Interviewer: The surface this nanobody covers is a patch of strands and neighbouring loops on a DM13 domain-containing protein from Cyanobacteriota.

The target sequence is: MGAFSGTNDHTTSGNVGVAIIAGVGGDLAFQNFTTDAEGELNGYLTINGDLSKQTVDLGPLPAVEGSFNVSFPGDTDISLFDTVVVATGETGVGAARVP

The starting binder is: QVQLVESGGGLVQPGGSLRLSCAASGSIAPLSRRGWYRQAPGKQRELVAHIGRSGSTKYADSVKGRFTISRDNAKNTVYLQMNSLKPEDTAVYYCNEEAGKFDLDDGPFEYRISSWGQGTQVTVSS

Computed backbone of the complex, before any changes:
């Protein structure tokens, strides 16, 4: 499980891990997630937190706090990505490494 | 990789107007911020304006009230409307994309320029 770090402008915390089901796809499991950011939050799988490189758009998060799962497409090569970024429509509000 | 193409530059008299366009194609970064910079001969490239995905804007002091940046997300195109042009506005105008990066080890989320266009010349002279 990787721990979320926030930004200078946002406090974000919680943990995230990956569960892979061979041949089906997988989930990102968010644990005790919270943020002071308001509005809809979107998730991205990234390389080293870098939105200029290859990303997977996870879409809107199903919740803005607590514990929940987020599916990613079954054709995703998860081994290419190492960091989850959570963002509003304007800015990143938190990121966590995923083992 | 994103490809950025500027258009709309040209020669105009002082007091005139031009509208620059910057079309983006290819791999556009999520949460990208788009900007216009300009470079006069012998000078460093300087910010003119930038616009965030939700439409938030920032302008250099030298262009406030005369230039307007806007964004059409459906067309992946950013515009710079330039009014009341002065000879001092003569430069090559470059559009860019800025993409966000978290640096979990060293710092917070930052926008960094990830791509530049080839530039379009704007010349303001009598």
């Amino acid at each position: 499980m990787g721990a979320f770090s926030g930004t200078n402008d946002h406090t974000t915390s919680g943990n995230v891990g990956v569960a892979i089901i061979a041949g089906v796809g997988g989930d990102l499991a968010f644990q005790n997630f919270t943020t002071d950011a308001e509005g809809e939050l979107n998730g991205y799988l990234t390389i080293n937190g870098d939105l200029s490189k290859q990303t997977v758009d996870l879409g809107p998060l199903p919740a803005v706090e607590g514990s929940f799962n987020v599916s990613f497409p079954g054709d995703t090569d998860i081994s290419l990505f190492d960091t989850v970024v959570v963002a509003t429509g304007e800015t990143g509000v938190g990121a966590a490494r995923v083992p | 990789q994103v490809q950025l193409v500027e258009s709309g530059g040209g020669l105009v008299q002082p007091g005139g107007s031009l509208r620059l366009s910057c079309a983006a194609s290819g791999s556009i970064a999520p949460l990208s911020r788009r900007g216009w910079y300009r470079q006069a001969p012998g000078k460093q490239r300087e910010l003119v304006a930038h616009i965030g995905r939700s439409g938030s804007t920032k302008y250099a002091d030298s262009v406030k009230g005369r230039f307007t940046i806007s964004r059409d997300n459906a067309k992946n195109t950013v515009y710079l409307q330039m009014n009341s042009l002065k000879p001092e506005d003569t430069a090559v105008y470059y559009c860019n994309e800025e993409a966000g990066k978290f640096d979990l080890d060293d710092g917070p989320f930052e926008y960094r320029i990830s791509s530049w266009g080839q530039g379009t010349q704007v010349t303001v002279s009598s």

How do they meet?

Designer: The binder's CDR3 lies across the target's strands and the loop around Leu51. CDR1 also touches target Leu51, and CDR2 meets target Glu90. Numbering is sequential along each chain, with no antibody scheme. Every structure here is a prediction, and binding outcomes are inferred from those structures, never measured.

Interviewer: What does S54N+K101R do to the binder?

Designer: Ser54 hydrogen-bonds to target Glu90, and Lys101 rests against target Asp50. With both swaps, predicted affinity is much lower. No reliable bound arrangement emerges, so contacts cannot say which swap is responsible.

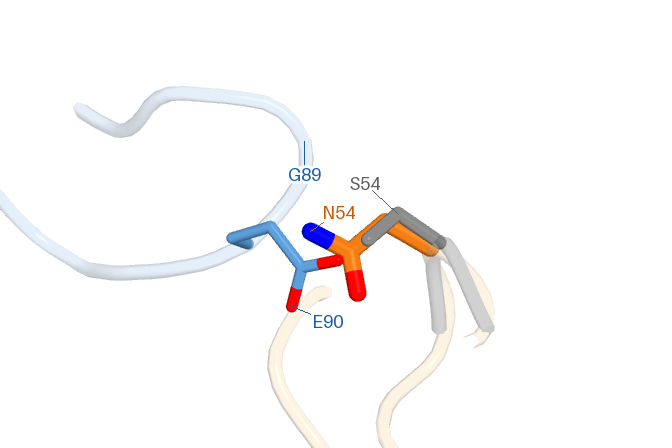
S54N, laid onto the earlier design's pose near target Gly89 and Glu90, with the old side chain gray, the new one orange and target residues blue. These views use one predicted model apiece and draw its polar contacts as dashes; the description keeps to bonds found in a majority of the models.

Interviewer: How about A99S+L104F?

Designer: In CDR3, Ala99 touches target Ser52, and Leu104 lies against target Ala95 and Arg97. This variant is predicted to bind more weakly, and its placement is uncertain. A rigid ring may fit that strand less well than leucine, though the added hydroxyl at 99 could also matter.

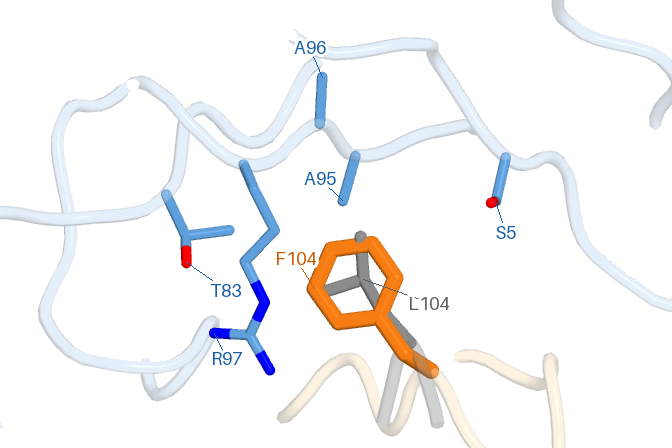
L104F beside target Thr83, Ala95, Ala96 and Arg97.

Interviewer: And L31Y+Y111L?

Designer: Leu31 in CDR1 contacts target Leu51 and Gly89, while Tyr111 in CDR3 hydrogen-bonds to the backbone of target Glu90. Predicted affinity falls sharply, with no dependable model of the complex. Leucine has no hydroxyl to make that bond, and tyrosine may be too bulky at 31.

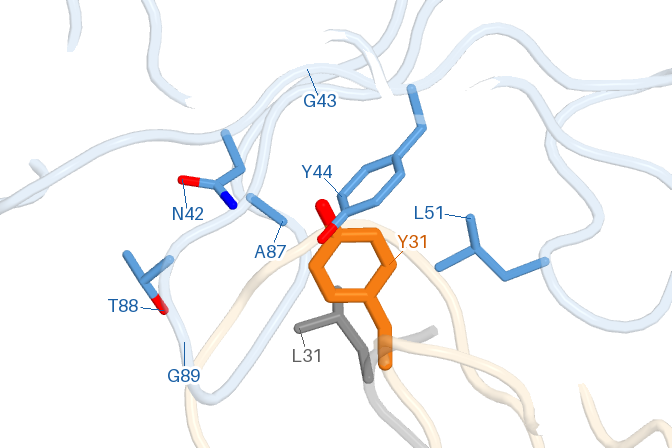
L31Y, laid onto the earlier design's pose near target Tyr44, Leu51 and Gly89.

Interviewer: What happens with F109L+R112T?

Designer: Both are in CDR3, where Phe109 covers target Leu51, Thr91 and Gly92, and Arg112 has no lasting target contact. The pair is strongly disfavored by the calculation. Its contacts are unresolved, but leucine may cover the surface around that glycine less well than a flat ring.

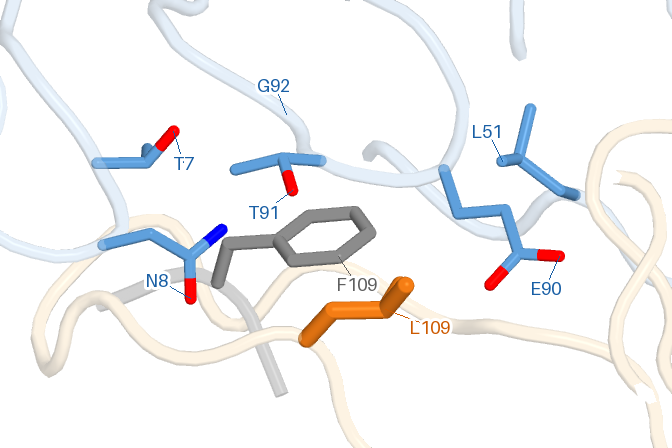
F109L near target Leu51, Thr91 and Gly92.

Interviewer: What about S54L+S56N, in CDR2?

Designer: Ser54 has its hydrogen bonds to target Glu90, which Ser56 only grazes. Predicted affinity rises, making this the best design so far. Leu54 keeps a backbone bond to Glu90 and lies against it and target Gly89. Binder Arg53 gains hydrogen bonds to both, and Lys101 bonds to the backbone of target Asn48, although binder Leu31 and Phe109 lose some packing. A closer fit around the Glu90 loop may explain the gain, but neither swap can be credited alone.

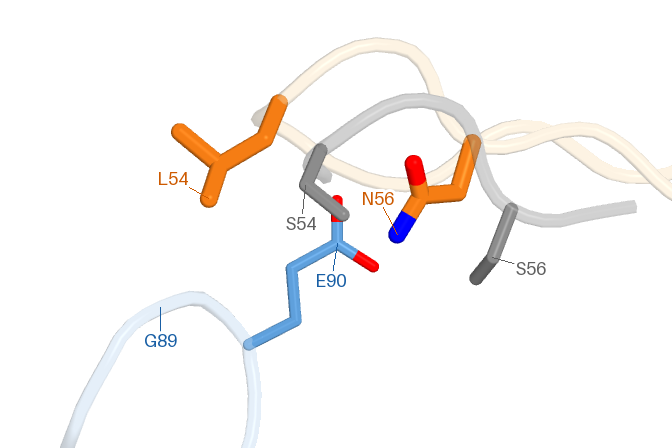
S54L+S56N beside target Gly89 and Glu90.

Interviewer: On that background, what does F102I+F109L do?

Designer: Phe102 in CDR3 spreads over target Gly6, Thr7 and the strand from Gly92 to Ala95, with a backbone bond to Gly49. Phe109 touches target Thr91 and Gly92. The variant is expected to be a much weaker binder and cannot be placed with confidence. Glycines leave the target's backbone exposed, which plausibly suits aromatic faces better than branched side chains.

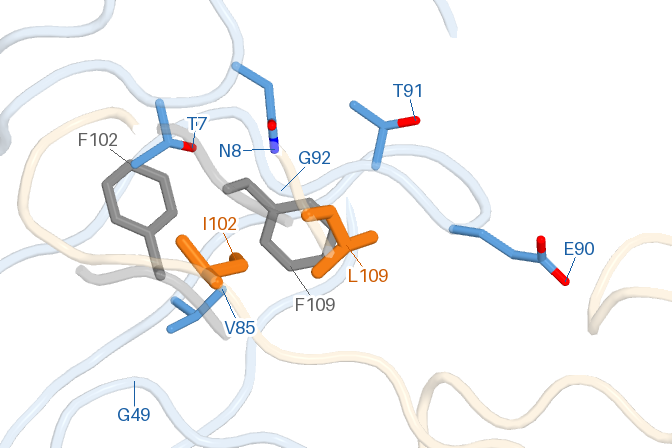
F102I+F109L near target Thr7, Gly49, Val85, Thr91 and Gly92.

Interviewer: And P108G by itself?

Designer: Pro108, in CDR3, just brushes target Thr7. Predicted affinity is higher with glycine, so the swap is kept. Gly108 has no steady contact, but binder Pro30 now reaches target Asp57 and Ala99 reaches target Leu51, while Arg53 loses its bond to target Gly89. The benefit is probably indirect: removing proline's backbone constraint may let the loop settle differently.

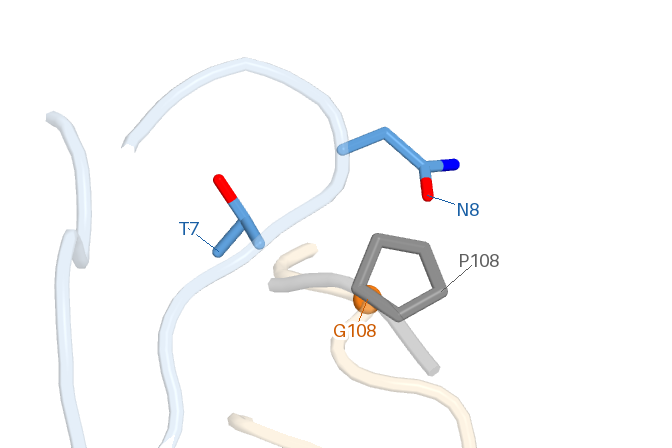
P108G near target Thr7 and Asn8.

Interviewer: What does G100P do?

Designer: Gly100, also in CDR3, makes a backbone-to-backbone hydrogen bond with target Leu51. Predicted affinity is essentially unchanged, and glycine stays. Pro100 keeps the bond and adds packing against Leu51, but binder Pro30, Leu31 and Ala99 lose some contact, so the effects may cancel.

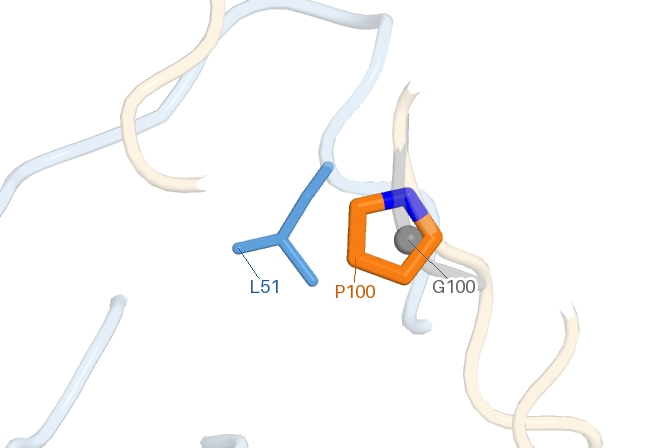
G100P beside target Leu51.

Interviewer: How does R34M+N56S fare?

Designer: Arg34 in CDR1 has no persistent target contact, and Asn56 only skims target Glu90. The calculation disfavors the pair. Met34 makes no steady contact either, while Ser56 gains a hydrogen bond to Glu90. Losses elsewhere, including the bond from Lys101 to target Asn48, may outweigh it.

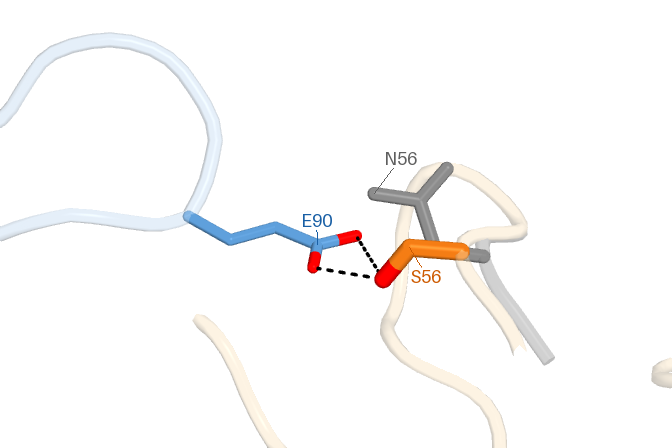
N56S beside target Glu90.

Interviewer: What about L54D+G55S?

Designer: Leu54 sits against target Gly89 and Glu90, and Gly55 hardly reaches that glutamate. This variant is predicted to bind more tightly and becomes the best design so far. Asp54 preserves the packing and backbone bond, Ser55 remains marginal, and binder Asn56 now hydrogen-bonds to Glu90. Placing aspartate near glutamate should cost something through repulsion, so I infer that a better CDR2 shape compensates. Either swap could supply it.

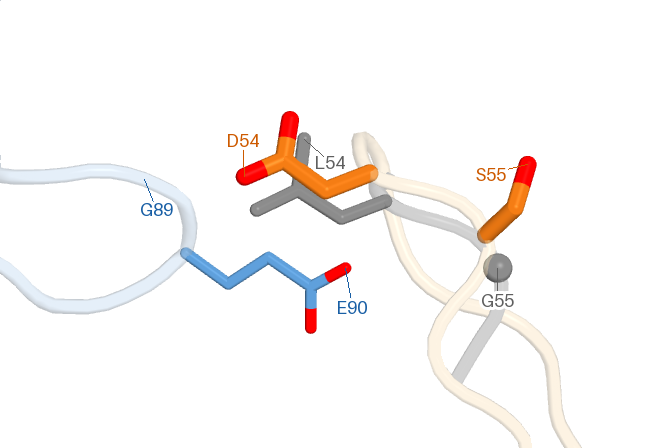
L54D+G55S beside target Gly89 and Glu90.

Interviewer: From there, what does D54G+S114G do?

Designer: Asp54 leans on target Gly89 and Glu90, while Ser114 in CDR3 lightly touches target Ser52. Predicted affinity is far lower. Gly54 retains the backbone bond but loses the packing, and Gly114 has no steady contact. A side chain at 54 may be worth more than relief from repulsion, though either glycine could also loosen its loop.

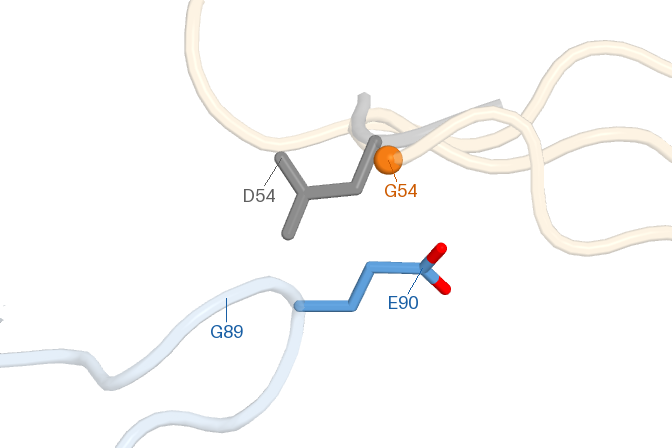
D54G beside target Gly89 and Glu90.

Interviewer: And N56S+G100P together?

Designer: Asn56 now packs against and hydrogen-bonds to target Glu90, and Gly100 bonds to the backbone of target Leu51. Predicted affinity falls. Ser56 loses hold of Glu90, Pro100 again keeps its bond and adds packing, and CDR1 sheds some contacts. Since G100P alone is neutral on an earlier background, losing Asn56 is the likelier cause.

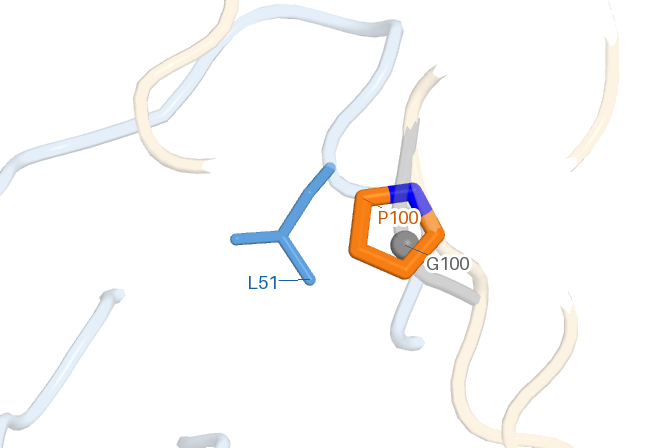
G100P next to target Leu51.

Interviewer: What happens with A99I+F109Y?

Designer: Ala99 contacts target Leu51 and Ser52, and Phe109 lies over target Thr91 and Gly92. The variant is predicted to bind much more weakly. Both new residues keep those partners, and Tyr109 adds a hydrogen bond to the backbone of target Glu90. However, binder Asp54 loses its backbone bond to Glu90, and Pro30 loses target Leu51 and Asp57. Extra bulk at either position may displace the neighbouring loops.

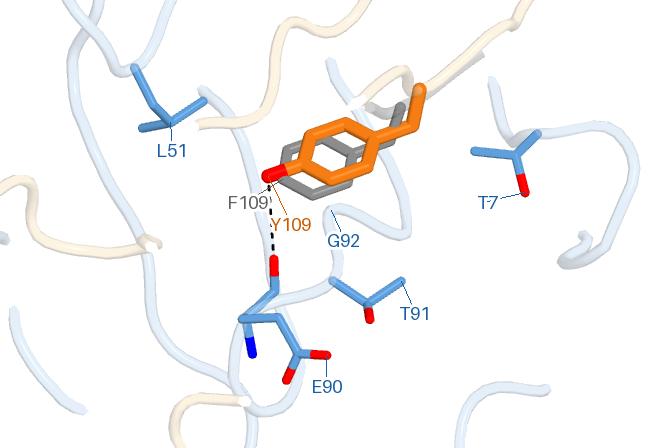
F109Y near target Glu90, Thr91 and Gly92.

Interviewer: How about N56T+F102W?

Designer: Asn56 bonds to target Glu90, and Phe102 now covers target Gly6, Thr7, Val85, Gly94 and Ala95. This one is expected to be a weaker binder. Trp102 extends the packing to target Gly49, Gly92 and Val93, but Thr56 has no stable contact, and binder Pro30, Leu31 and Ala99 lose some packing. The missing Glu90 bond could be responsible, so tryptophan's own effect is unclear.

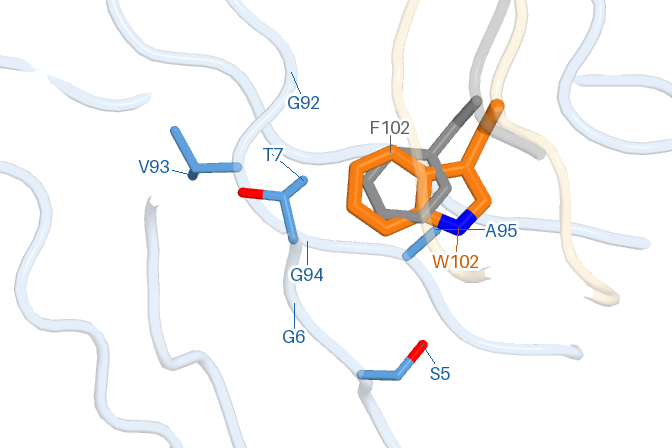
F102W near target Gly6, Thr7 and Gly92 through Ala95.

Interviewer: And F102Y+S114Q?

Designer: Phe102 occupies that same patch, and Ser114 grazes target Ser52. Predicted affinity falls steeply. Tyr102 hydrogen-bonds to the backbone of target Ser5 and Gly6, and Gln114 to target Ser52. Yet the ring leaves target Val85, and binder Pro30 and Ala99 come off target Leu51. Polar groups must shed water to make such bonds, so these may not repay the lost nonpolar packing.

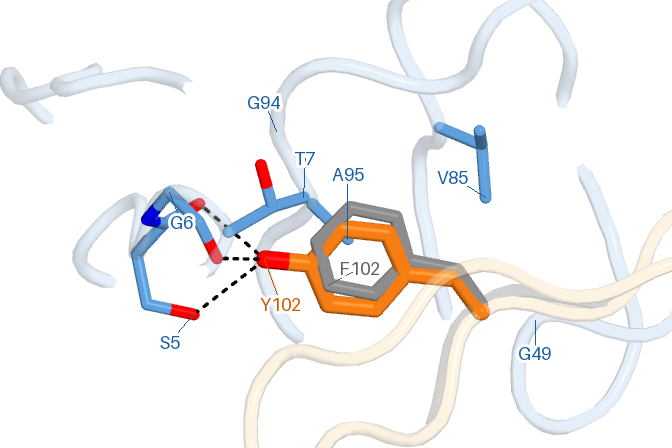
F102Y near target Ser5, Gly6, Thr7 and Val85.

Interviewer: What about L31I+F102Y?

Designer: Leu31 now touches target Tyr44, Leu51 and Glu90, while Phe102 sits on the patch that includes target Val85. Predicted affinity is lower. Ile31 keeps the same partners, and Tyr102 again trades Val85 for backbone bonds. Binder Arg53 and Asn56 lose hydrogen bonds to target Tyr44 and Glu90, respectively. The repeated trade suggests a hydroxyl is unhelpful at 102, though neither variant isolates it.

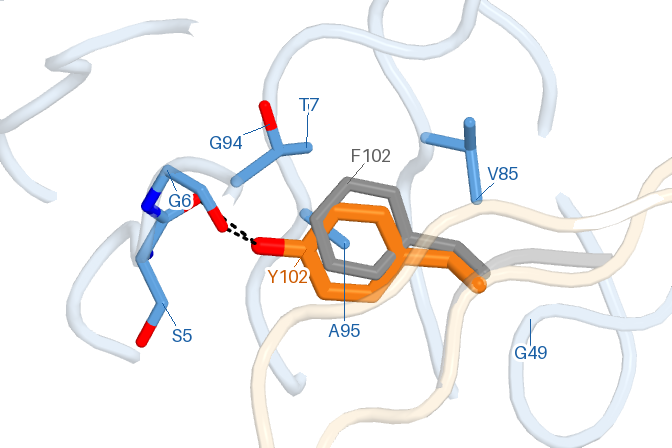
F102Y beside target Ser5, Gly6, Val85, Gly94 and Ala95.

Interviewer: What does L31Y+L104Q do?

Designer: Leu31 rests on target Tyr44, Leu51 and Glu90, and Leu104 on target Thr83, Ala95, Ala96 and Arg97. The calculation strongly disfavors this variant and gives it no trustworthy placement. Tyrosine may crowd position 31, as in the earlier pairing, and glutamine's amide may suit the target's alanines poorly.

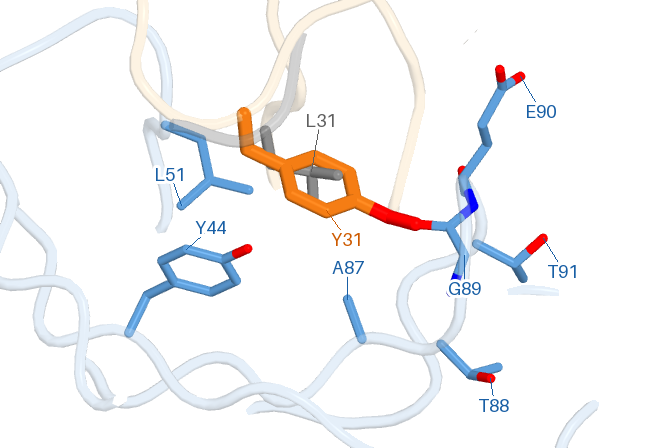
L31Y near target Tyr44, Leu51 and Glu90.

Interviewer: Which design is best overall?

Designer: The one carrying S54D+G55S+S56N+P108G. Its predicted affinity is much higher than the starting binder's, and its interface is modelled with confidence.

Its sequence is: QVQLVESGGGLVQPGGSLRLSCAASGSIAPLSRRGWYRQAPGKQRELVAHIGRDSNTKYADSVKGRFTISRDNAKNTVYLQMNSLKPEDTAVYYCNEEAGKFDLDDGGFEYRISSWGQGTQVTVSS

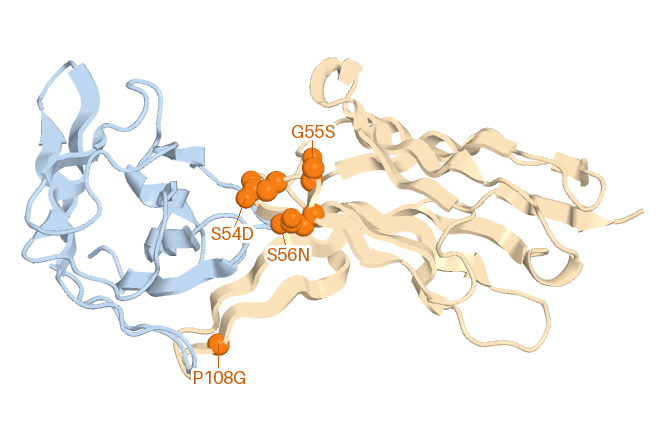
The whole final complex, with the target pale blue, the binder pale orange and side chains that differ from the start as orange spheres.

Interviewer: So what does this target want from a binder?

Designer: The predictions favor nonpolar coverage by CDR3: Phe102 and Phe109 over the target's glycine-rich surface, and Leu104 beside target Ala95. Binder Pro30, Leu31 and a small Ala99 surround target Leu51, while the backbone at binder positions 100 and 102 bonds to target Leu51 and Gly49. Glycine is favored over proline at 108, the only gain traced to a single swap.

Around target Glu90, they favor hydrogen bonds from binder Arg53, Asp54, Asn56 and Tyr111, with a side chain at 54 that packs against the loop and Ser55 alongside.

They disfavor variants that replace either phenylalanine with an aliphatic residue or tyrosine, put tyrosine at 31 or glycine at 54, or give up Asn56 or Leu104, although all those warnings come from paired swaps. On this surface, the predictions generally favor keeping the existing packing over trading it for new hydrogen bonds.